A histidine, the only one in its chain, lies on a strand of the target, a bacterial BclA C-terminal domain-containing protein. Around it is a site built mostly of strands, which an 81-residue minibinder covers with helices and a strand of its own.

Target sequence: MPPDGATTVAPGADVTFPQNGPNSGTDISRVEPGTFNLAQAGTYYVMFEVSVDEAGQLLLTLNGEDLPYTTVGRATGTSQIVGMALVTTAVENSTLTVRNPAGNPTSLTLTPLAGGTQPVSAHLVIMQIG

Starting binder: GEDEEEEKENDLLVELMRIVALKAGNVQYYFPDDDEKGKYKKKKKLSKKRKEEILKAAESFLKRNGQDVSEVDFFEKLLNQ

In silico complex, binder last:
């Protein structure tokens, strides 16, 4: 049976990251399973790696709005979608998500093994730099 | 080909991501389950060549995605700590 980390992200839905990592402060927090609060207005690096079965794309949203310039993807299934973006927030307590864009045709399946024998996962790093 | 080059670049960016999660202040890291915690407990010392490869991958990524490449300096400072 696959681990509990396997999930399907439909077009328009957000990737979930159920565990907090080692550096947990109050300035960046998970407020819903796939939604992250950025307490201060500022500039952030946001980096993600998501292993999926399908060819597809992911992007970042800010305050519910897609950020098209952050779109990344792979044309090959059973691969990692890796993204990195600078995100600038104008107001306190902006919210950020990683989304399968609503216009795309394919749900993305996060697989713990990604076609191999080793566990793989979805990772997100959010870091304020300004 | 280009797919192999993209995979190499992605591997370097994932390595950077893991270094950021271990070294940076004011950073938050999220992952799917407890099994991933062991992957971030210890990092091997990076050679100067490896640091340069990682920084070049980050610069290339920012450039081709139309983002401010000057912000690579943040990663350079972090890697040299």
């Amino acid at each position: 049976m696959p681990p509990d980390g396997a999930t399907t992200v439909a077009p328009g839905a957000d990737v979930t990251f159920p565990q907090n990592g080692p550096n947990s402060g109050t300035d960046i927090s998970r407020v819903e399973p796939g939604t992250f609060n950025l307490a201060q207005a500022g500039t952030y690096y946001v980096m993600f790696e998501v292993s999926v079965d399908e060819a597809g794309q992911l992007l970042l949203t800010l305050n519910g709005e897609d950020l098209p310039y952050t779109t990344v993807g792979r044309a090959t299934g059973t691969s990692q979608i890796v993204g990195m973006a600078l995100v600038t927030t104008a107001v306190e307590n902006s919210t950020l998500t990683v989304r399968n864009p609503a216009g795309n045709p394919t749900s993305l399946t996060l697989t713990p093994l990604a076609g191999g024998t080793q566990p793989v996962s979805a990772h997100l790093v959010i870091m304020q730099i300004g | 080909g280009e797919d192999e080059e993209e995979e190499k670049e992605n591997d370097l960016l994932v390595e950077l991501m893991r270094i950021v999660a271990l070294k940076a202040g004011n950073v938050q890291y999220y992952f799917p389950d407890d099994d991933e915690k062991g992957k971030y407990k210890k990092k091997k010392k990076l050679s100067k060549k490896r640091k340069e490869e990682i920084l070049k991958a980050a610069e290339s990524f920012l450039k081709r995605n139309g983002q401010d490449v000057s912000e690579v300096d943040f990663f350079e400072k972090l890697l040299n700590q």

Nothing here is measured in a laboratory: the structures are predicted, and each effect is judged from the computed interface.

At the outset, the binder's strand pairs with the backbone of target L124 and I126, on either side of V125 and just beyond that histidine, H123. Its first helix runs from target R74 across V82 and M47, while its third and fourth helices cover target M84 and Y45. Each mutant is compared with the template, the best design up to that point.

The first mutant swaps F to R at position 31, and computed binding goes down. In the binder's strand, both side chains only graze target Q19 to G21, A122 and H123. Arginine brings a charge with no evident partner, and binder E7 loses its distant salt bridge to target R74.

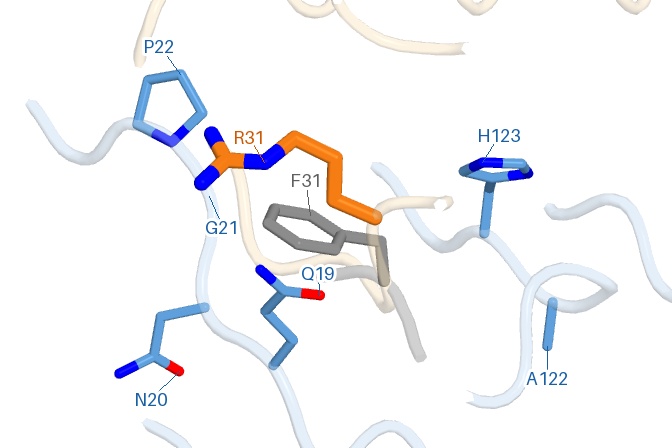
F to R at position 31 near target Q19, N20 and H123, with the old side chain gray, the new one orange and target residues blue. These views use one predicted model apiece and draw its polar contacts as dashes; the text goes by what most predictions agree on, which may be fewer bonds.

Combining F to Q at position 31 with F to N at position 75 also lowers predicted affinity. Binder Q31 has no lasting contact. In the fourth helix, F75 lay against target Y45, M47 and M84, whereas asparagine hydrogen-bonds to Y45 but leaves both methionines. Lost hydrophobic cover is a plausible cause, though either swap could contribute.

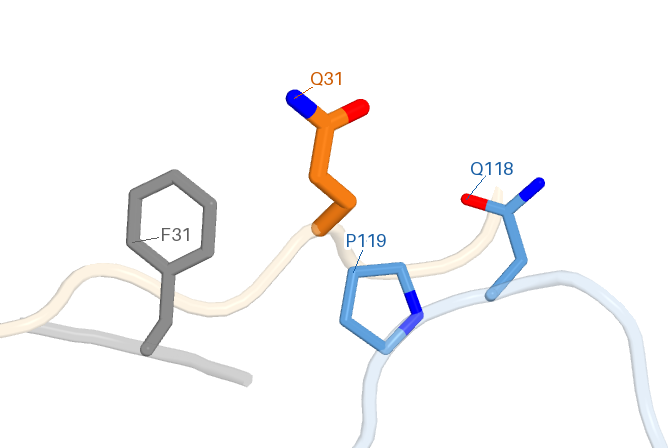
F to Q at position 31, with the old binder overlaid on the new pose, near target Q118 and P119.

With D to P at position 34 and F to N at position 75, the binder is predicted to bind worse. Loop position 34 makes no stable contact before or after, and this time binder N75 makes none either. Suspicion again falls on the missing ring, although the proline may also distort the loop.

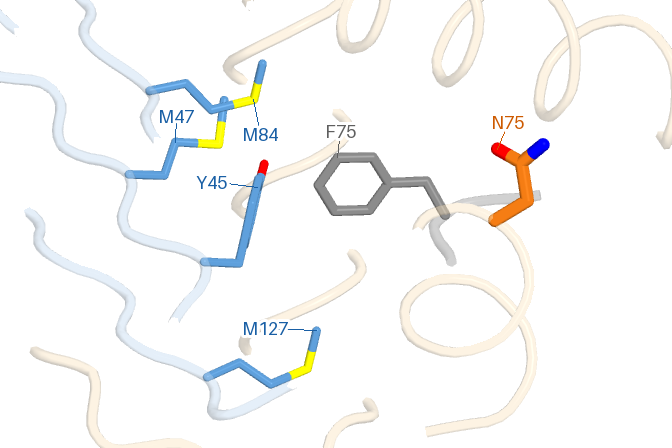
F to N at position 75, with target Y45, M47, M84 and M127.

Swapping L to Y at position 16 and D to T at position 34 makes predicted affinity fall sharply. Position 34 stays clear of the target. In the first helix, tyrosine presses on target M47 where leucine only brushed it, but binder E71 and F74 lose contact with target Y45. The larger ring may push the fourth helix aside.

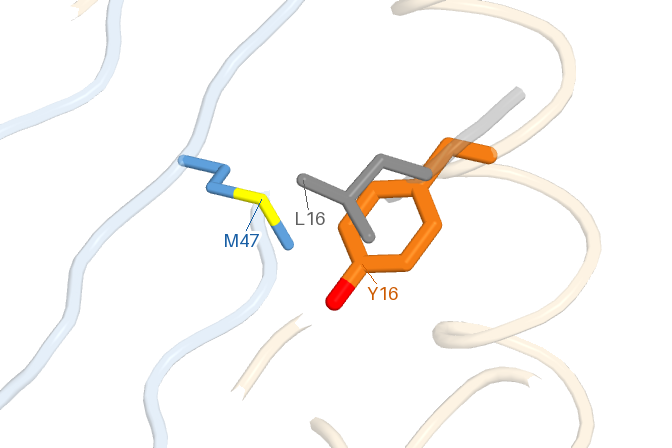
L to Y at position 16, beside target M47.

The pair D to E at position 11 and E to P at position 36 is expected to reduce affinity. In the first helix, position 11 gives up a faint contact with target Q80. In the loop, E36 both rested on target H123 and hydrogen-bonded to it, and proline does neither, which seems the likelier cost.

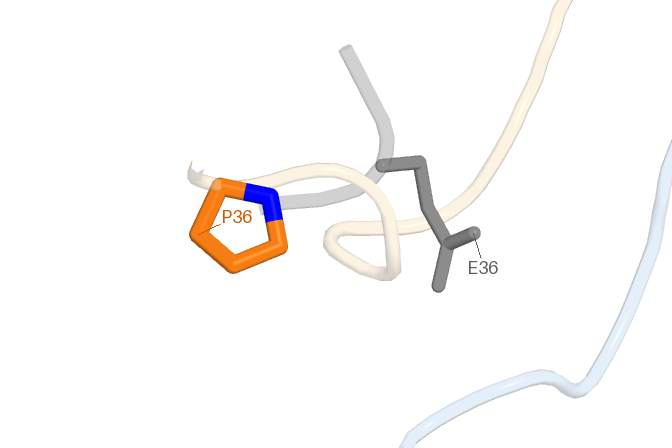
E to P at position 36, with the old binder overlaid on the new pose and no target residue close enough to draw.

Computed binding is essentially unchanged by K to Y at position 39. Neither residue in the binder's second helix engages the target consistently, so the ring appears to have little to offer. The starting design remains the template.

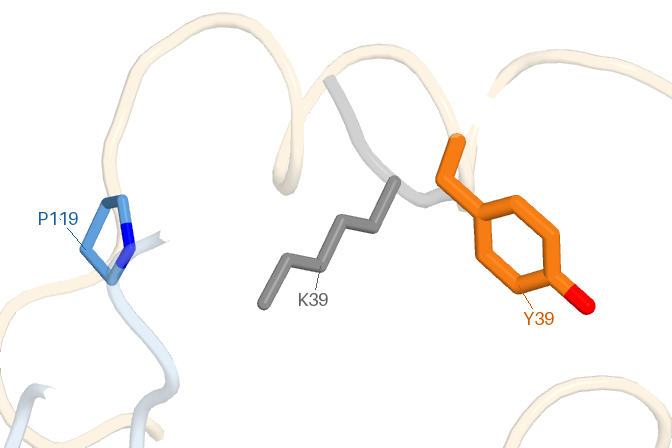
K to Y at position 39, with target P119.

The single swap Q to V at position 67 is predicted to bind far worse. This loop glutamine lay against target Y69 and A85 and hydrogen-bonded to the backbone of M84 and L86. Valine's side chain cannot make such bonds, which may explain the loss, but the mutant's pose is too uncertain to interpret.

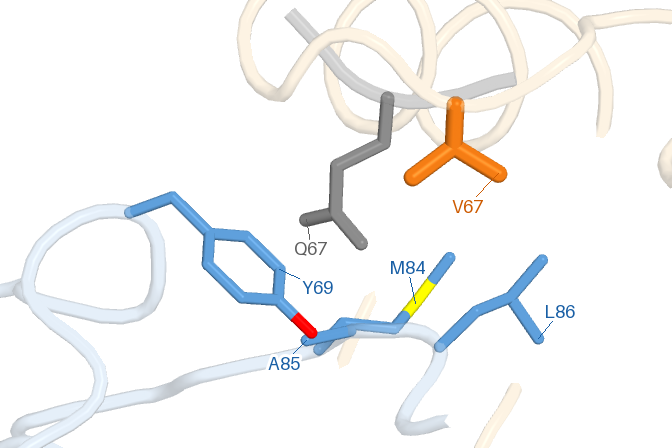
Q to V at position 67, with target Y69, M84, A85 and L86.

Predicted affinity falls with A to K at position 21, in the first helix. Lysine lies against target V125, which alanine scarcely reached, while binder E71 and F74 lose contacts with target Y45. A long, charged side chain probably fits poorly beside this hydrophobic residue.

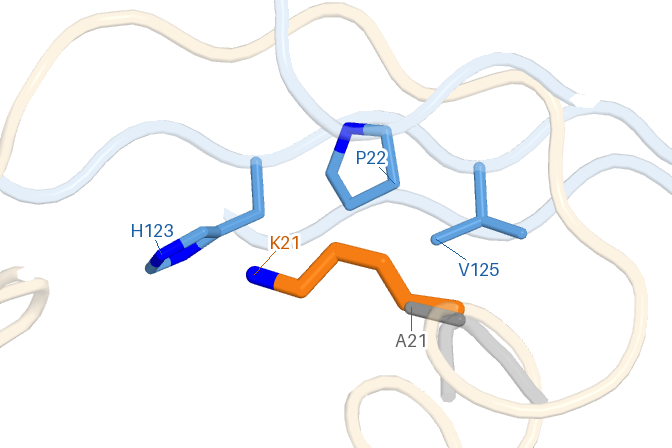
A to K at position 21, with target P22, H123 and V125.

When V to I at position 20 accompanies V to W at position 27, computed binding goes down. Isoleucine in the first helix adds target M47 to its contact with M127, and tryptophan in the strand keeps valine's partners, target N23 and M127. Binder Q67 loses its packing on target Y69 and A85, but the local contacts do not explain the decline.

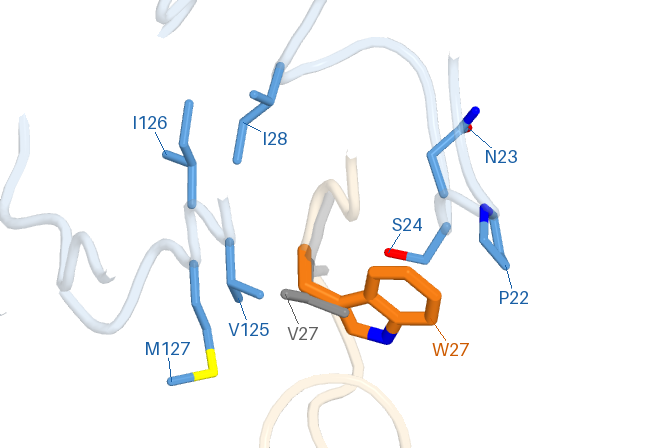
V to W at position 27, with target N23, S24, V125 and M127.

Together, P to I at position 32 and F to H at position 61 raise predicted affinity. Proline barely met the target, whereas isoleucine packs against target P18, S121 and A122 and forms a backbone hydrogen bond with A122. Proline lacks an amide hydrogen, so replacing it plausibly extends the strand pairing. In the third helix, histidine gives up target V72 and G83 but stays on M84 and hydrogen-bonds to its backbone. The credit cannot be divided, and both swaps enter the template.

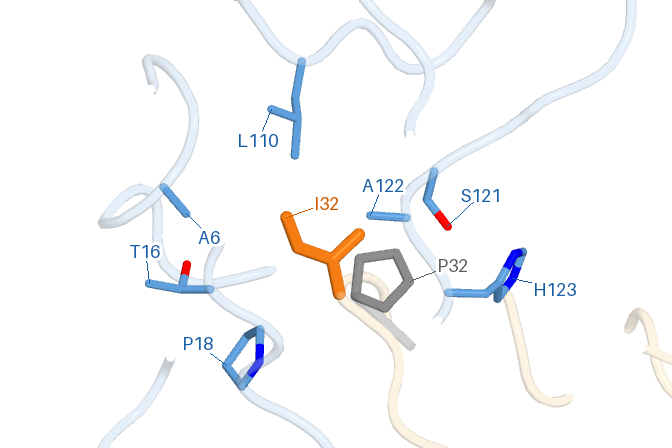
P to I at position 32, with target P18, S121, A122 and H123.

On this template, L to Q at position 16 is expected to reduce affinity. Leucine now rests on target M47, and so does glutamine. A polar amide is presumably a poorer neighbour for methionine, even though new hydrogen bonds appear elsewhere.

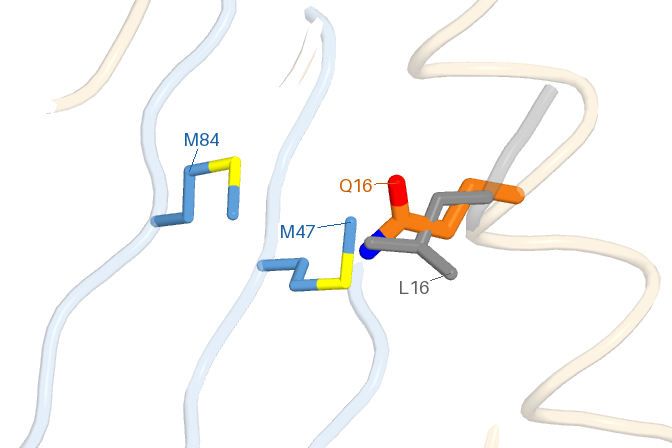
L to Q at position 16, with target M47 and M84.

Computed binding drops steeply with M to H at position 17 and Y to F at position 29. In the first helix, histidine hydrogen-bonds to target H123 but loses methionine's contacts with F48 and E49. Binder Y29 paired with target G21 and P22 and hydrogen-bonded to H123. Phenylalanine instead meets target F17, F36 and L124, the starting partners of binder Y30. The strand seems to have slipped in register, though which swap moves it is unresolved.

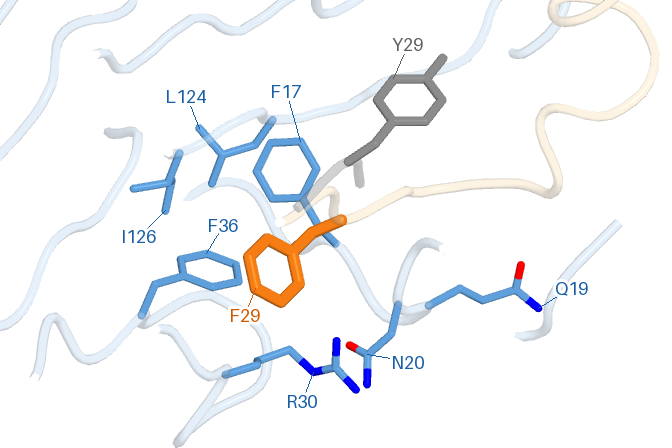
Y to F at position 29, with the old binder overlaid on the new pose, near target F17, R30, F36 and L124.

The mutant with D to G at position 33 is predicted to bind better. Aspartate, in the loop just past the strand, only skimmed target M1 and Q19, while glycine makes a backbone hydrogen bond to Q19. Its flexibility probably lets the chain turn closer to the target. This mutant becomes the template.

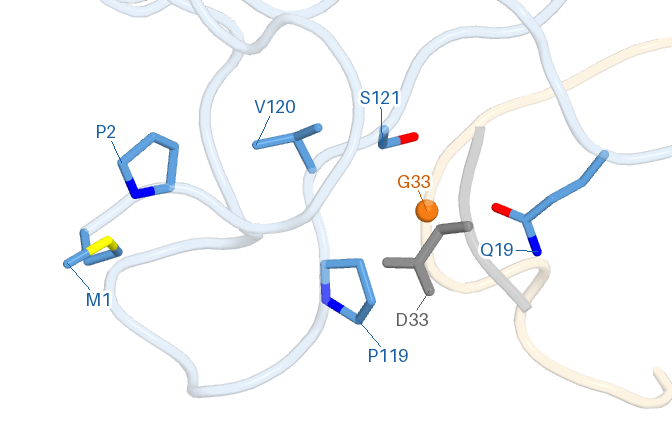
D to G at position 33, with target M1, Q19 and S121.

Introducing L to F at position 16 and Y to I at position 40 greatly lowers predicted affinity. Phenylalanine stays on target M47, and position 40, in the second helix, trades a light touch on target H123 for packing on P22. As with tyrosine at position 16, binder E71 loses its hydrogen bond to target Y45. Crowding is a possible cause, but neither aromatic swap is tested alone.

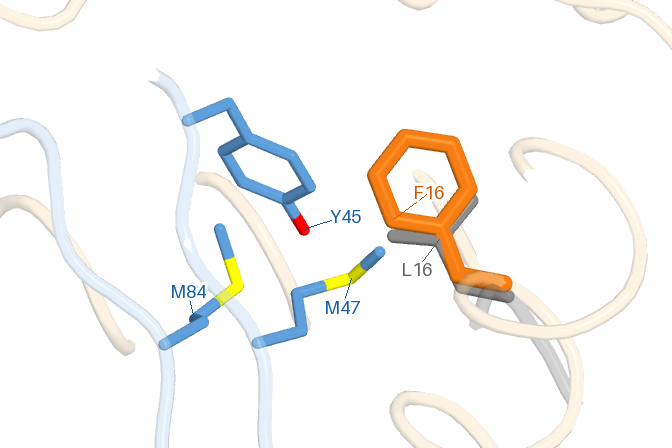
L to F at position 16, with target Y45, M47 and M84.

Computed binding goes up with D to E at position 3 and K to L at position 37. Near the start of the first helix, a salt bridge to target R74 fades to a marginal contact. In the second helix, leucine settles against target H123, where lysine had no regular partner. Nonpolar cover for the histidine ring is the more evident gain, although it is not isolated. Both swaps are carried forward.

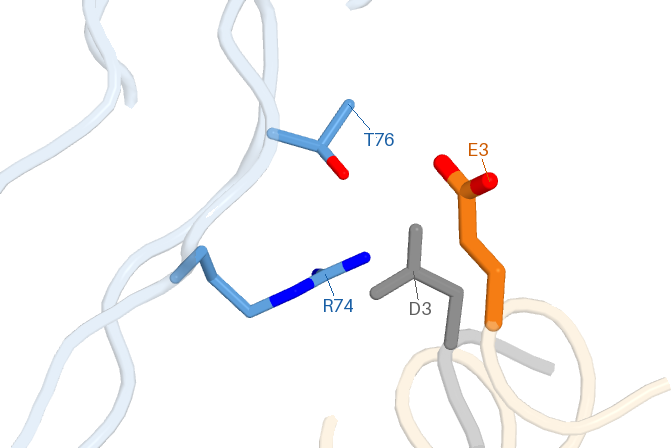
D to E at position 3, with target R74 and T76.

A mutant carrying V to I at position 20 and G to K at position 25 is predicted to bind worse. Isoleucine keeps the contact with target M127, and the loop lysine hardly reaches target S24 and M127. The contacts offer no clear reason, though the loop may need glycine's flexibility.

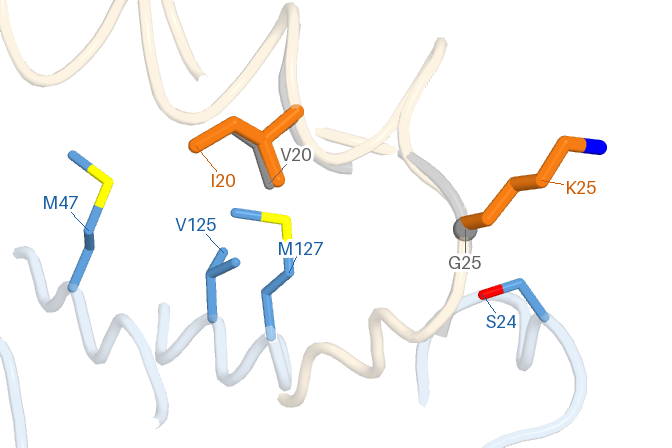
V to I at position 20 and G to K at position 25, with target S24, M47, V125 and M127.

For F to W at position 75, predicted affinity falls a long way. Tryptophan keeps phenylalanine's partners, target Y45 and M84, yet binder N10, D34 and E36 lose hydrogen bonds to target Q80, S121 and H123, respectively. The larger ring may shift how the whole binder sits. With the asparagine mutants, this suggests a space suited to phenylalanine's size and nonpolar character.

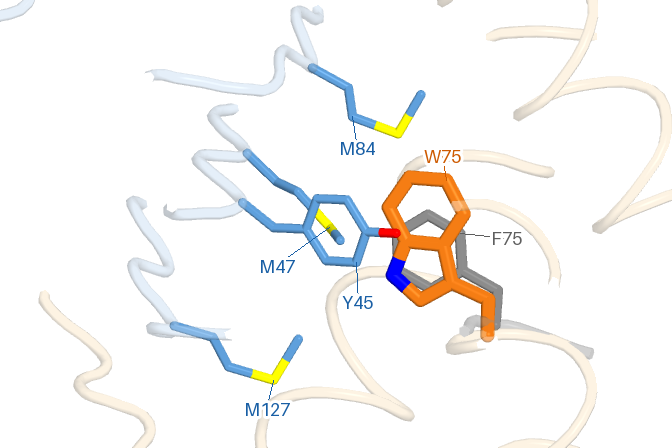
F to W at position 75, with target Y45, M47, M84 and M127.

Pairing V to I at position 20 with Y to F at position 40 is expected to reduce affinity substantially. Position 20 remains on target M127, and neither ring at position 40 holds a contact, so the interface leaves the loss unexplained. Every mutant with binder I20 fares worse, but each carries another swap.

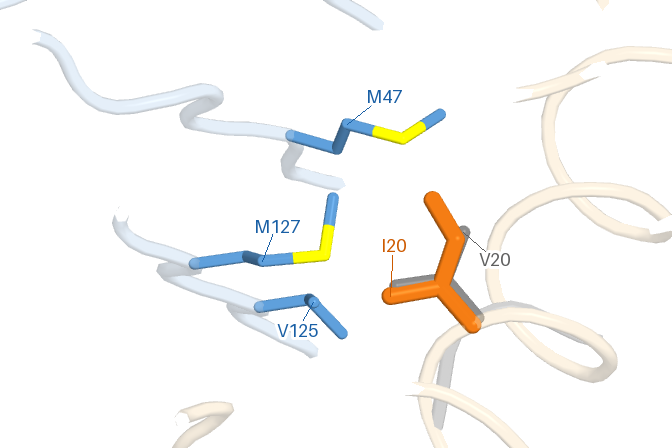
V to I at position 20, with target M47, V125 and M127.

The best design overall carries E3, I32, G33, L37 and H61. It has a confidently modelled interface and is predicted to bind far better than the starting design.

Final binder: GEEEEEEKENDLLVELMRIVALKAGNVQYYFIGDDELGKYKKKKKLSKKRKEEILKAAESHLKRNGQDVSEVDFFEKLLNQ

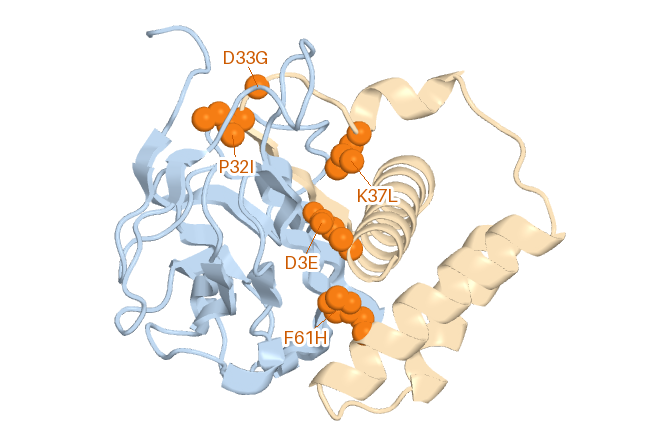
The final complex, with the target pale blue, the binder pale orange and the side chains that differ from the start as orange spheres.

For this target, the predictions favor a binder strand whose backbone pairs with target Q19, G21, A122, L124 and I126. Binder Y29, Y30 and F31 supply aromatic packing along it, followed by a nonpolar residue able to pair at position 32 and glycine at 33. Target H123 is best covered in the design with E36 and L37, and the best design lays binder L16, M17, V20, F74 and F75 over the hydrophobic surface formed by target Y45, M47, M84, V125 and M127. At the margins, position 67 appears to need a side chain that can hydrogen-bond to the target's backbone, histidine is accommodated at 61, and binder E6 provides an acidic partner for target R74.

The predictions argue against polar or charged replacements at binder positions 16, 21 and 31, and against tryptophan at 75. On the weaker evidence of paired swaps, they also disfavor aromatic rings at 16, asparagine at 75, proline at 36 and combined changes at 17 and 29. Larger side chains on the hydrophobic surface bring no computed benefit, whereas new backbone hydrogen bonds around the end of the binder's strand accompany better predicted binding.